# A minibinder for a HicB-like antitoxin

The target is a HicB-like antitoxin domain-containing protein from Ligilactobacillus.

Target sequence: MEETFVAYPIVITPEKNNEYYQYLVFLPDFGTYCQANSIIEALRVAVKFIRDYALTNELPPMKLELPHSIGEQLVTFVNLEMSN

Starting binder: MYHFTPEQFDIMLIMIKLLIKEYRESDDPEEREELAGFVHALKDQMIEGSNPEPEKLQELYDLAAQV

Here is the predicted structure of the unmutated complex.
């Protein structure tokens, strides 16, 4: 069994005045959004999305460039160990 | 491998500071370990993908040492 580490950037946008969630989480390599109420939740939902995605899909290639961030947006990485 | 601009490095430092804030505010040992893990993983990416000024590199290491 070969272990693989993958890392994907995510963009976290604080959503002021939203009564349902505090952060919008964008996964640019997957073209999707997740919602979160804390930074740790944002990281958790992103990791969960990628693990679930990998169950039925080949993971996209990791890009060499980070997405452009504007204003109060934050950028971080989520790292996953994937088994083959 | 990612290559970061100095501006991107600074944005990721802000993220590090926010993760540490949540670490300090958490009273759940498992959550604290998870947060520390995210901090160190982000630090490793920042070091691997950039060549920051020595002062900024030191700031990153000092922050990471808090978790």
């Amino acid at each position: 069994m070969e272990e693989t580490f993958v890392a994907y950037p995510i963009v976290i946008t604080p959503e002021k005045n939203n009564e349902y969630y505090q952060y919008l989480v964008f996964l640019p390599d997957f073209g999707t959004y997740c919602q979160a109420n804390s930074i740790i939740e944002a990281l958790r939902v992103a990791v969960k999305f990628i693990r679930d995605y990998a169950l039925t899909n080949e993971l996209p290639p990791m890009k060499l460039e980070l997405p452009h961030s504007i204003g109060e947006q934050l950028v971080t990485f989520v790292n996953l160990e994937m088994s083959n | 491998m990612y290559h970061f601009t100095p501006e991107q490095f600074d944005i990721m430092l802000i993220m590090i500071k926010l993760l540490i804030k949540e670490y300090r505010e958490s009273d759940d040992p498992e959550e604290r370990e998870e947060l520390a893990g995210f901090v160190h993983a982000l630090k490793d990416q920042m070091i691997e993908g950039s060549n920051p000024e020595p002062e900024k590199l030191q700031e990153l290491y000092d922050l990471a040492a808090q978790v």

All structures and binding effects described here are computed predictions, not measurements.

## 1. M12R/E22K

Consider M12R/E22K: predicted affinity falls far below that of the starting design, our first parent. In the parent, M12 rests on target L66, while E22 touches target I39 and hydrogen-bonds to the backbone of I39 and I40. Lysine cannot accept hydrogen bonds as glutamate does, a plausible cost, but the mutant has no reliable bound model to show which change matters.

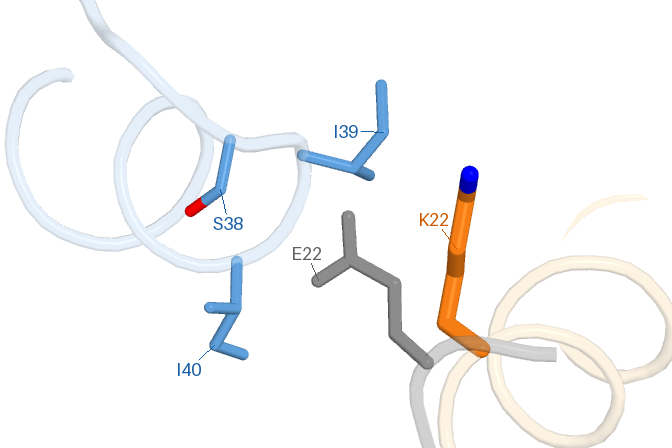
E22K beside target S38, I39 and I40, with the old side chain gray, the new one orange and target residues blue. Throughout, dashed lines are the polar contacts of just the one model drawn; a bond that most other predictions lack is treated as absent in the text.

## 2. Y2F/Q45M

The Y2F/Q45M mutant is predicted to bind about as well as the parent, which stays. Binder position 2 keeps target L64 but trades E65 and L66 for F77. The new M45 holds target F77 and adds N79, while binder L42 leaves target T76. These gains and losses may cancel.

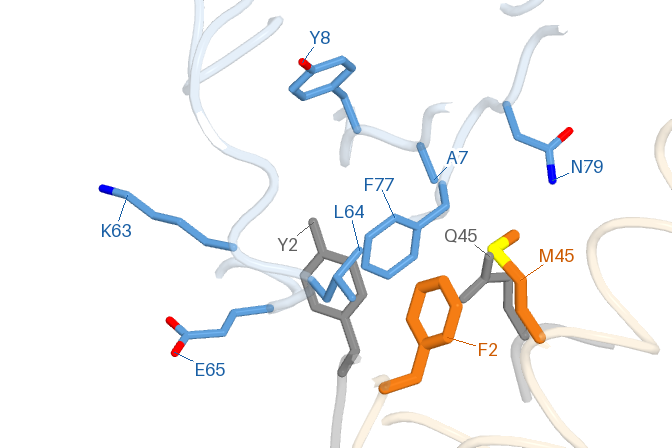
Y2F and Q45M with nearby target residues, including L64, E65, F77 and N79.

## 3. F38G/L42Q

Modelling F38G/L42Q suggests much poorer binding. On the parent's second helix, F38 lies against target I40 and L43, and L42 against target T76. The mutant cannot be placed with confidence, but removing a ring and making a leucine polar probably strips away useful hydrophobic surface. Glycine may also loosen the helix.

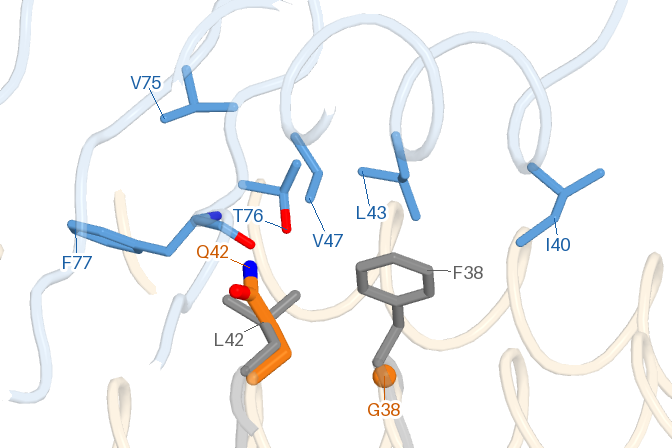
F38G and L42Q laid onto the parent's pose, near target I40, L43, V47 and T76.

## 4. L35I/Q45M

Predicted affinity after L35I/Q45M turns out much higher, and this mutant becomes the parent. Both second-helix positions keep their partners: 35 meets target I40, and 45 meets target F77. Elsewhere, binder Y2 gains target A7 and a hydrogen bond to N79, binder L19 reaches target I40, and binder L42 slips from target T76.

Isoleucine may fit its neighbor better, and methionine is a natural partner for an aromatic ring. Still, Q45M brings no gain alongside Y2F, and neither change is tested alone, so the credit goes to the pair.

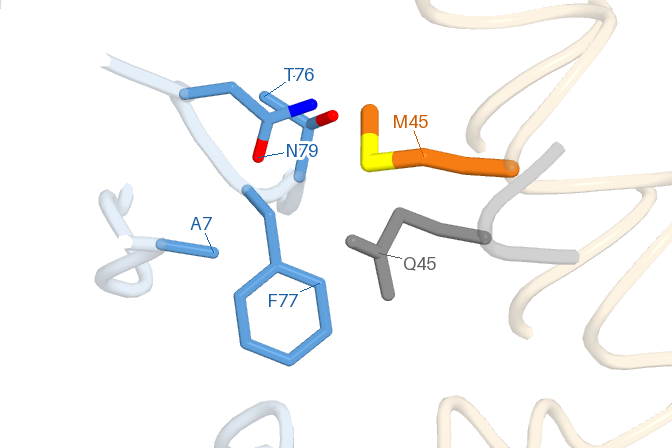
Q45M near target A7, T76, F77 and N79.

## 5. Q8L/L18V

For Q8L/L18V, the computed verdict on binding is strongly unfavorable. Locally, little explains it: on the binder's first helix, L8 keeps target L66 and adds F77, and V18 still meets target I39. The cost may lie farther away, since binder I11 and I14 both leave target L74, and binder Y2 loses its hydrogen bond to target N79.

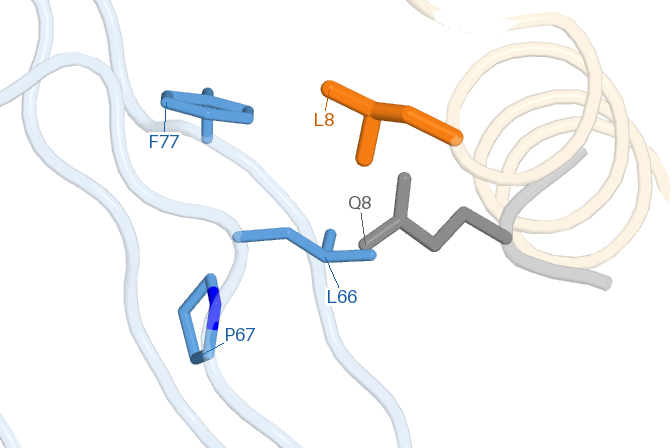
Q8L beside target L66, P67 and F77.

## 6. Y2R

The predicted effect of Y2R on binding is negative. In the binder's opening loop, tyrosine touches target A7 and F77 and hydrogen-bonds to N79. Arginine keeps F77 and finds L64 but gives up the other two. A long, charged side chain probably sits less comfortably on this largely nonpolar patch.

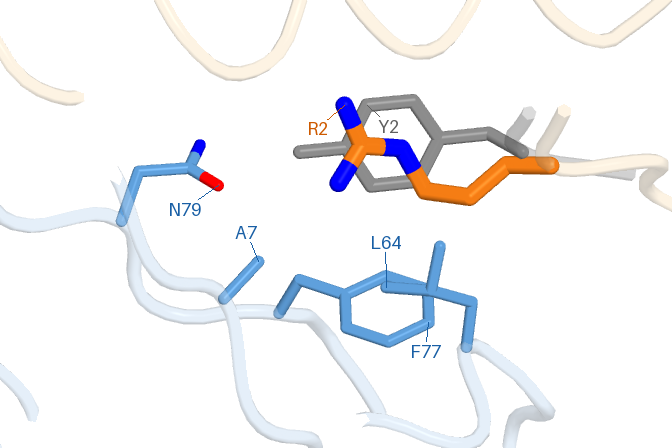
Y2R among target A7, L64, F77 and N79.

## 7. M12N

Consider M12N: modelled affinity rises above the parent's, and the change is kept. Methionine at this first-helix position only grazes target V75 and T76. Asparagine settles against T76 and hydrogen-bonds both to it and to the V75 backbone, so a short polar group seems to suit the site.

Binder H3 and Q8 also gain hydrogen bonds to the target backbone, at L64 and L66 respectively. Together these gains apparently outweigh the losses, which include the bond from binder Y2 to target N79.

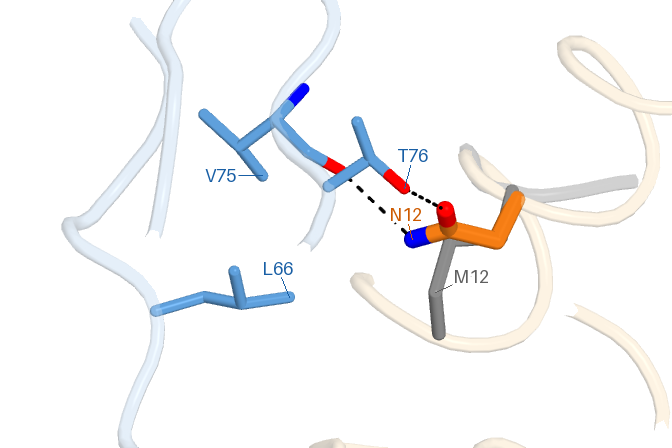
M12N beside target L66, V75 and T76.

## 8. N12R/E31N

The N12R/E31N mutant is expected to bind far more weakly than the parent. Binder R12 keeps the hydrogen bond to the target's V75 backbone but loses the one to T76. On the second helix, N31 leaves target I40 and reduces a salt bridge with target R44 to a hydrogen bond. The bonds from binder H3 and Q8 also vanish. Either change could be responsible.

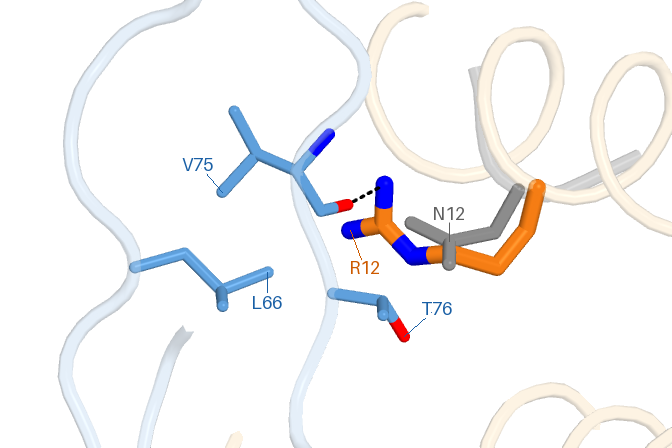
N12R beside target L66, V75 and T76.

## 9. Y2F/Y61F

Modelling Y2F/Y61F suggests essentially unchanged binding, so the parent stays. Binder F2 touches target A7, L64 and F77 just as tyrosine does, which implies that the hydroxyl adds little in this parent. Position 61, on the binder's third helix, makes no lasting target contact with either side chain.

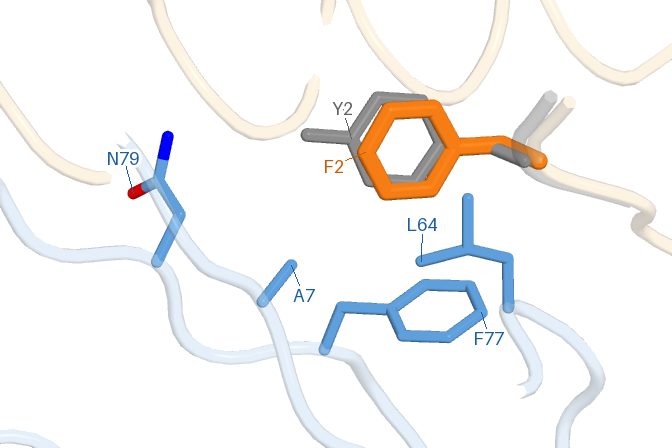
Y2F among target A7, L64, F77 and N79.

## 10. M1N/M45T

Computed affinity after M1N/M45T turns out about the same, and neither change is kept. Binder position 1 only brushes target L64 either way. The shorter T45 nearly lets go of target F77 and N79. Perhaps in compensation, binder Y2 regains its hydrogen bond to target N79, and binder I11 returns to target V75.

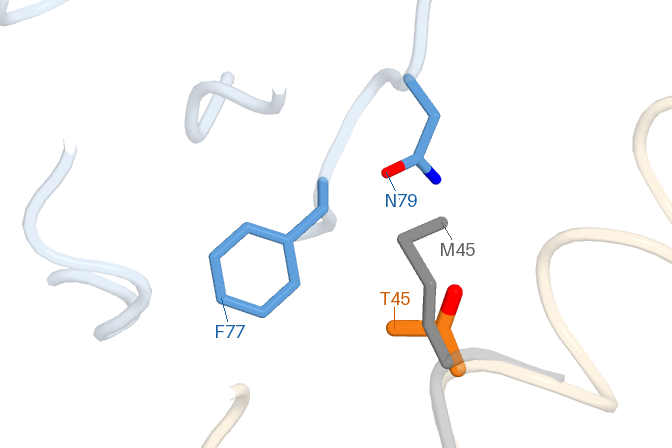
M45T next to target F77 and N79.

## 11. M15F/E22W

For M15F/E22W, the predicted verdict is strongly unfavorable. The parent's flexible M15 nestles among target I12, I39, L74 and T76, while its E22 bonds to the target backbone at I39 and I40. Rigid rings may crowd both sites, and tryptophan lacks glutamate's acceptor oxygens. With no trustworthy model of the mutant complex, these remain guesses.

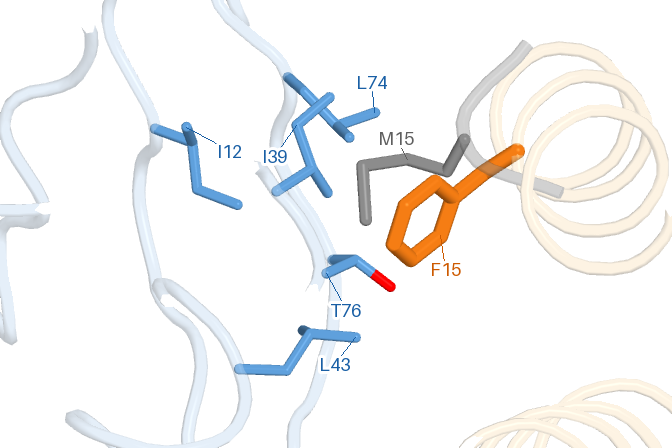
M15F among target I12, I39, L43, L74 and T76.

## 12. N12Y

The modelled effect of N12Y on binding is negative. Tyrosine still hydrogen-bonds to target T76, but its backbone partner shifts from V75 to F77. Meanwhile binder Y2, H3 and F4 lose contacts with target A7, L64 and L66 respectively. The larger side chain may nudge the opening loop out of place.

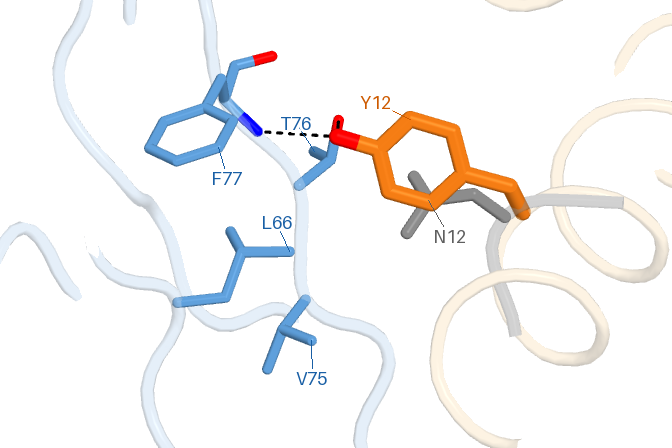
N12Y beside target L66, V75, T76 and F77.

## 13. Y2V/E22V

Consider Y2V/E22V: predicted affinity drops far below the parent's. Binder V2 keeps only target F77, while V22 loses both backbone hydrogen bonds and scarcely reaches target I40. Nearby, binder L18 and L19 come away from target I39. This fits a role for E22 in pinning down the first helix, although Y2V may share the blame.

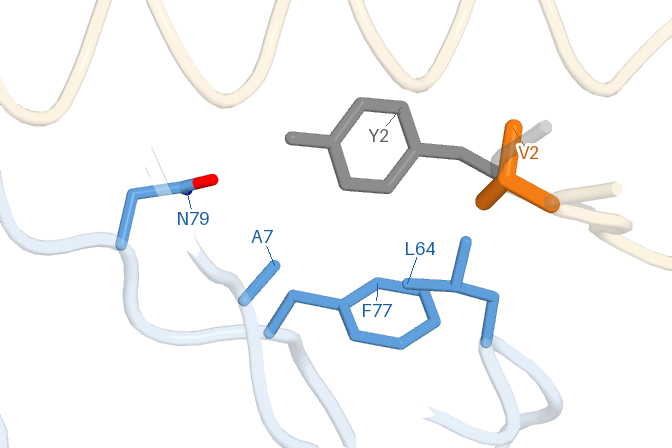
Y2V among target A7, L64, F77 and N79.

## 14. M1S/L42I

The M1S/L42I mutant is predicted to be a stronger binder and becomes the parent. Binder S1 skims target L64, as methionine does. On the second helix, I42 adds faint contacts with target L43 and F77 to an equally faint one with T76, and binder I11 regains target V75. Such small shifts do not clearly explain the gain or single out either change.

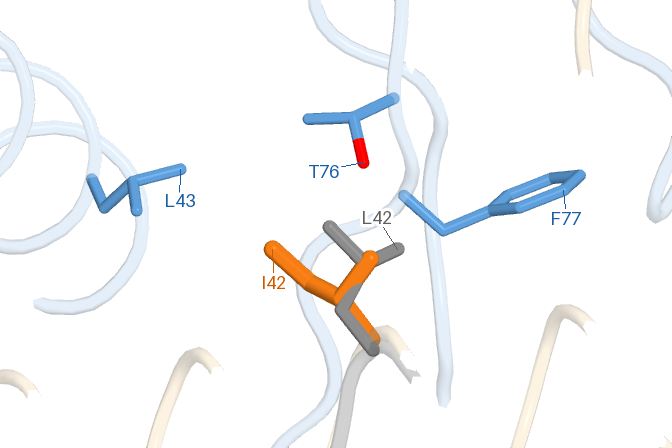
L42I near target L43, T76 and F77.

## 15. F4N/E22R

Modelling F4N/E22R suggests much poorer binding and yields no dependable bound structure. The parent's F4 lies on target L66 and F77, a nonpolar surface that asparagine would probably cover poorly. Arginine at binder position 22 reverses the charge and cannot accept hydrogen bonds from the target's I39 and I40 backbone. Both changes could contribute.

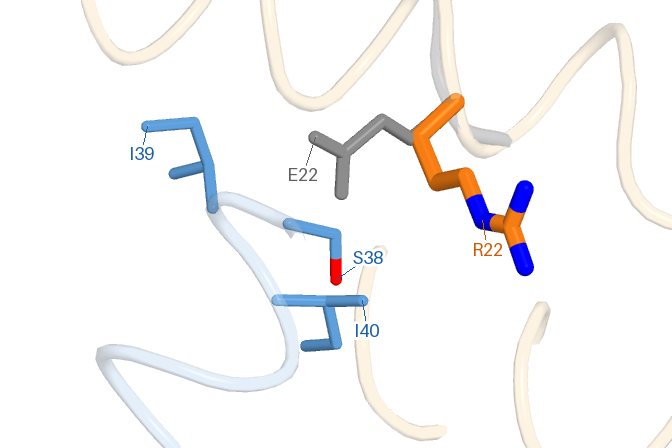
E22R laid onto the parent's pose, beside target S38, I39 and I40.

## 16. Y2N

Predicted affinity after Y2N turns out roughly unchanged, and the parent stays. Asparagine gives up tyrosine's contacts with target A7, L64 and F77. Binder H3 appears to fill in, moving against target L64 and F77 and swapping its backbone-to-backbone hydrogen bond for another bond to the L64 backbone.

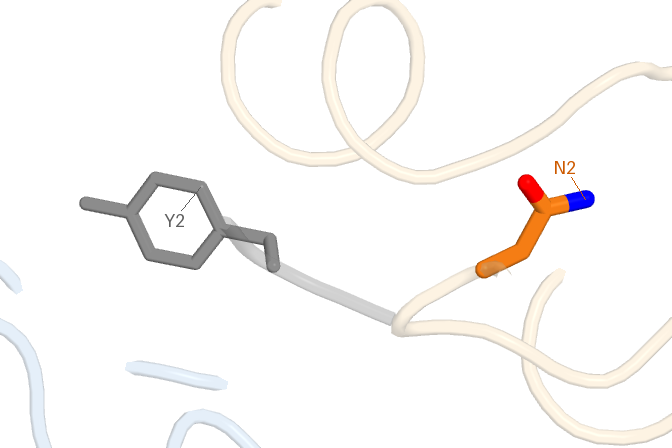
Y2N, with the parent laid onto the mutant's pose.

## What this target wants from a binder

The best design is mutant 14, which carries M1S/M12N/L35I/L42I/Q45M. It has a confidently modelled interface and is predicted to bind far better than the start.

Final binder: SYHFTPEQFDINLIMIKLLIKEYRESDDPEEREEIAGFVHAIKDMMIEGSNPEPEKLQELYDLAAQV

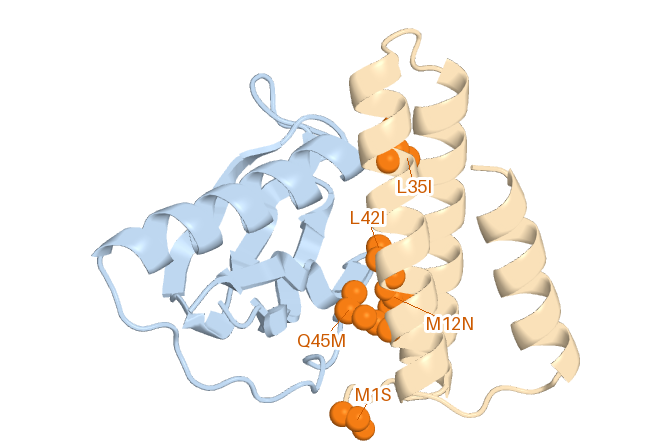
The final complex, with the target pale blue, the binder pale orange and side chains that differ from the start as orange spheres.

The predictions favor a hydrophobic face held in place by hydrogen bonds to the target backbone. Binder M15, L18, L19, I35 and F38 cover the target helix around I39, I40 and L43. Binder F4, I11 and M45 extend that face across target L66, L74, V75 and F77.

Among the polar contacts, the clearest preference is for a short hydrogen-bonding side chain at binder position 12, where asparagine beats both methionine and tyrosine. The models also favor keeping glutamate at 22, facing the target's I39 and I40 backbone. Every mutant that replaces it fares far worse, though each carries a second change. Binder E31 and E34 supply acidic partners for target R44.

Binder position 2 is more forgiving, accepting phenylalanine or asparagine, although arginine lowers predicted binding. With evidence only from paired changes, the predictions also discourage losing hydrophobic side chains at 4, 38 and 42, adding a ring at 15, neutralizing 31, or combining Q8L with L18V.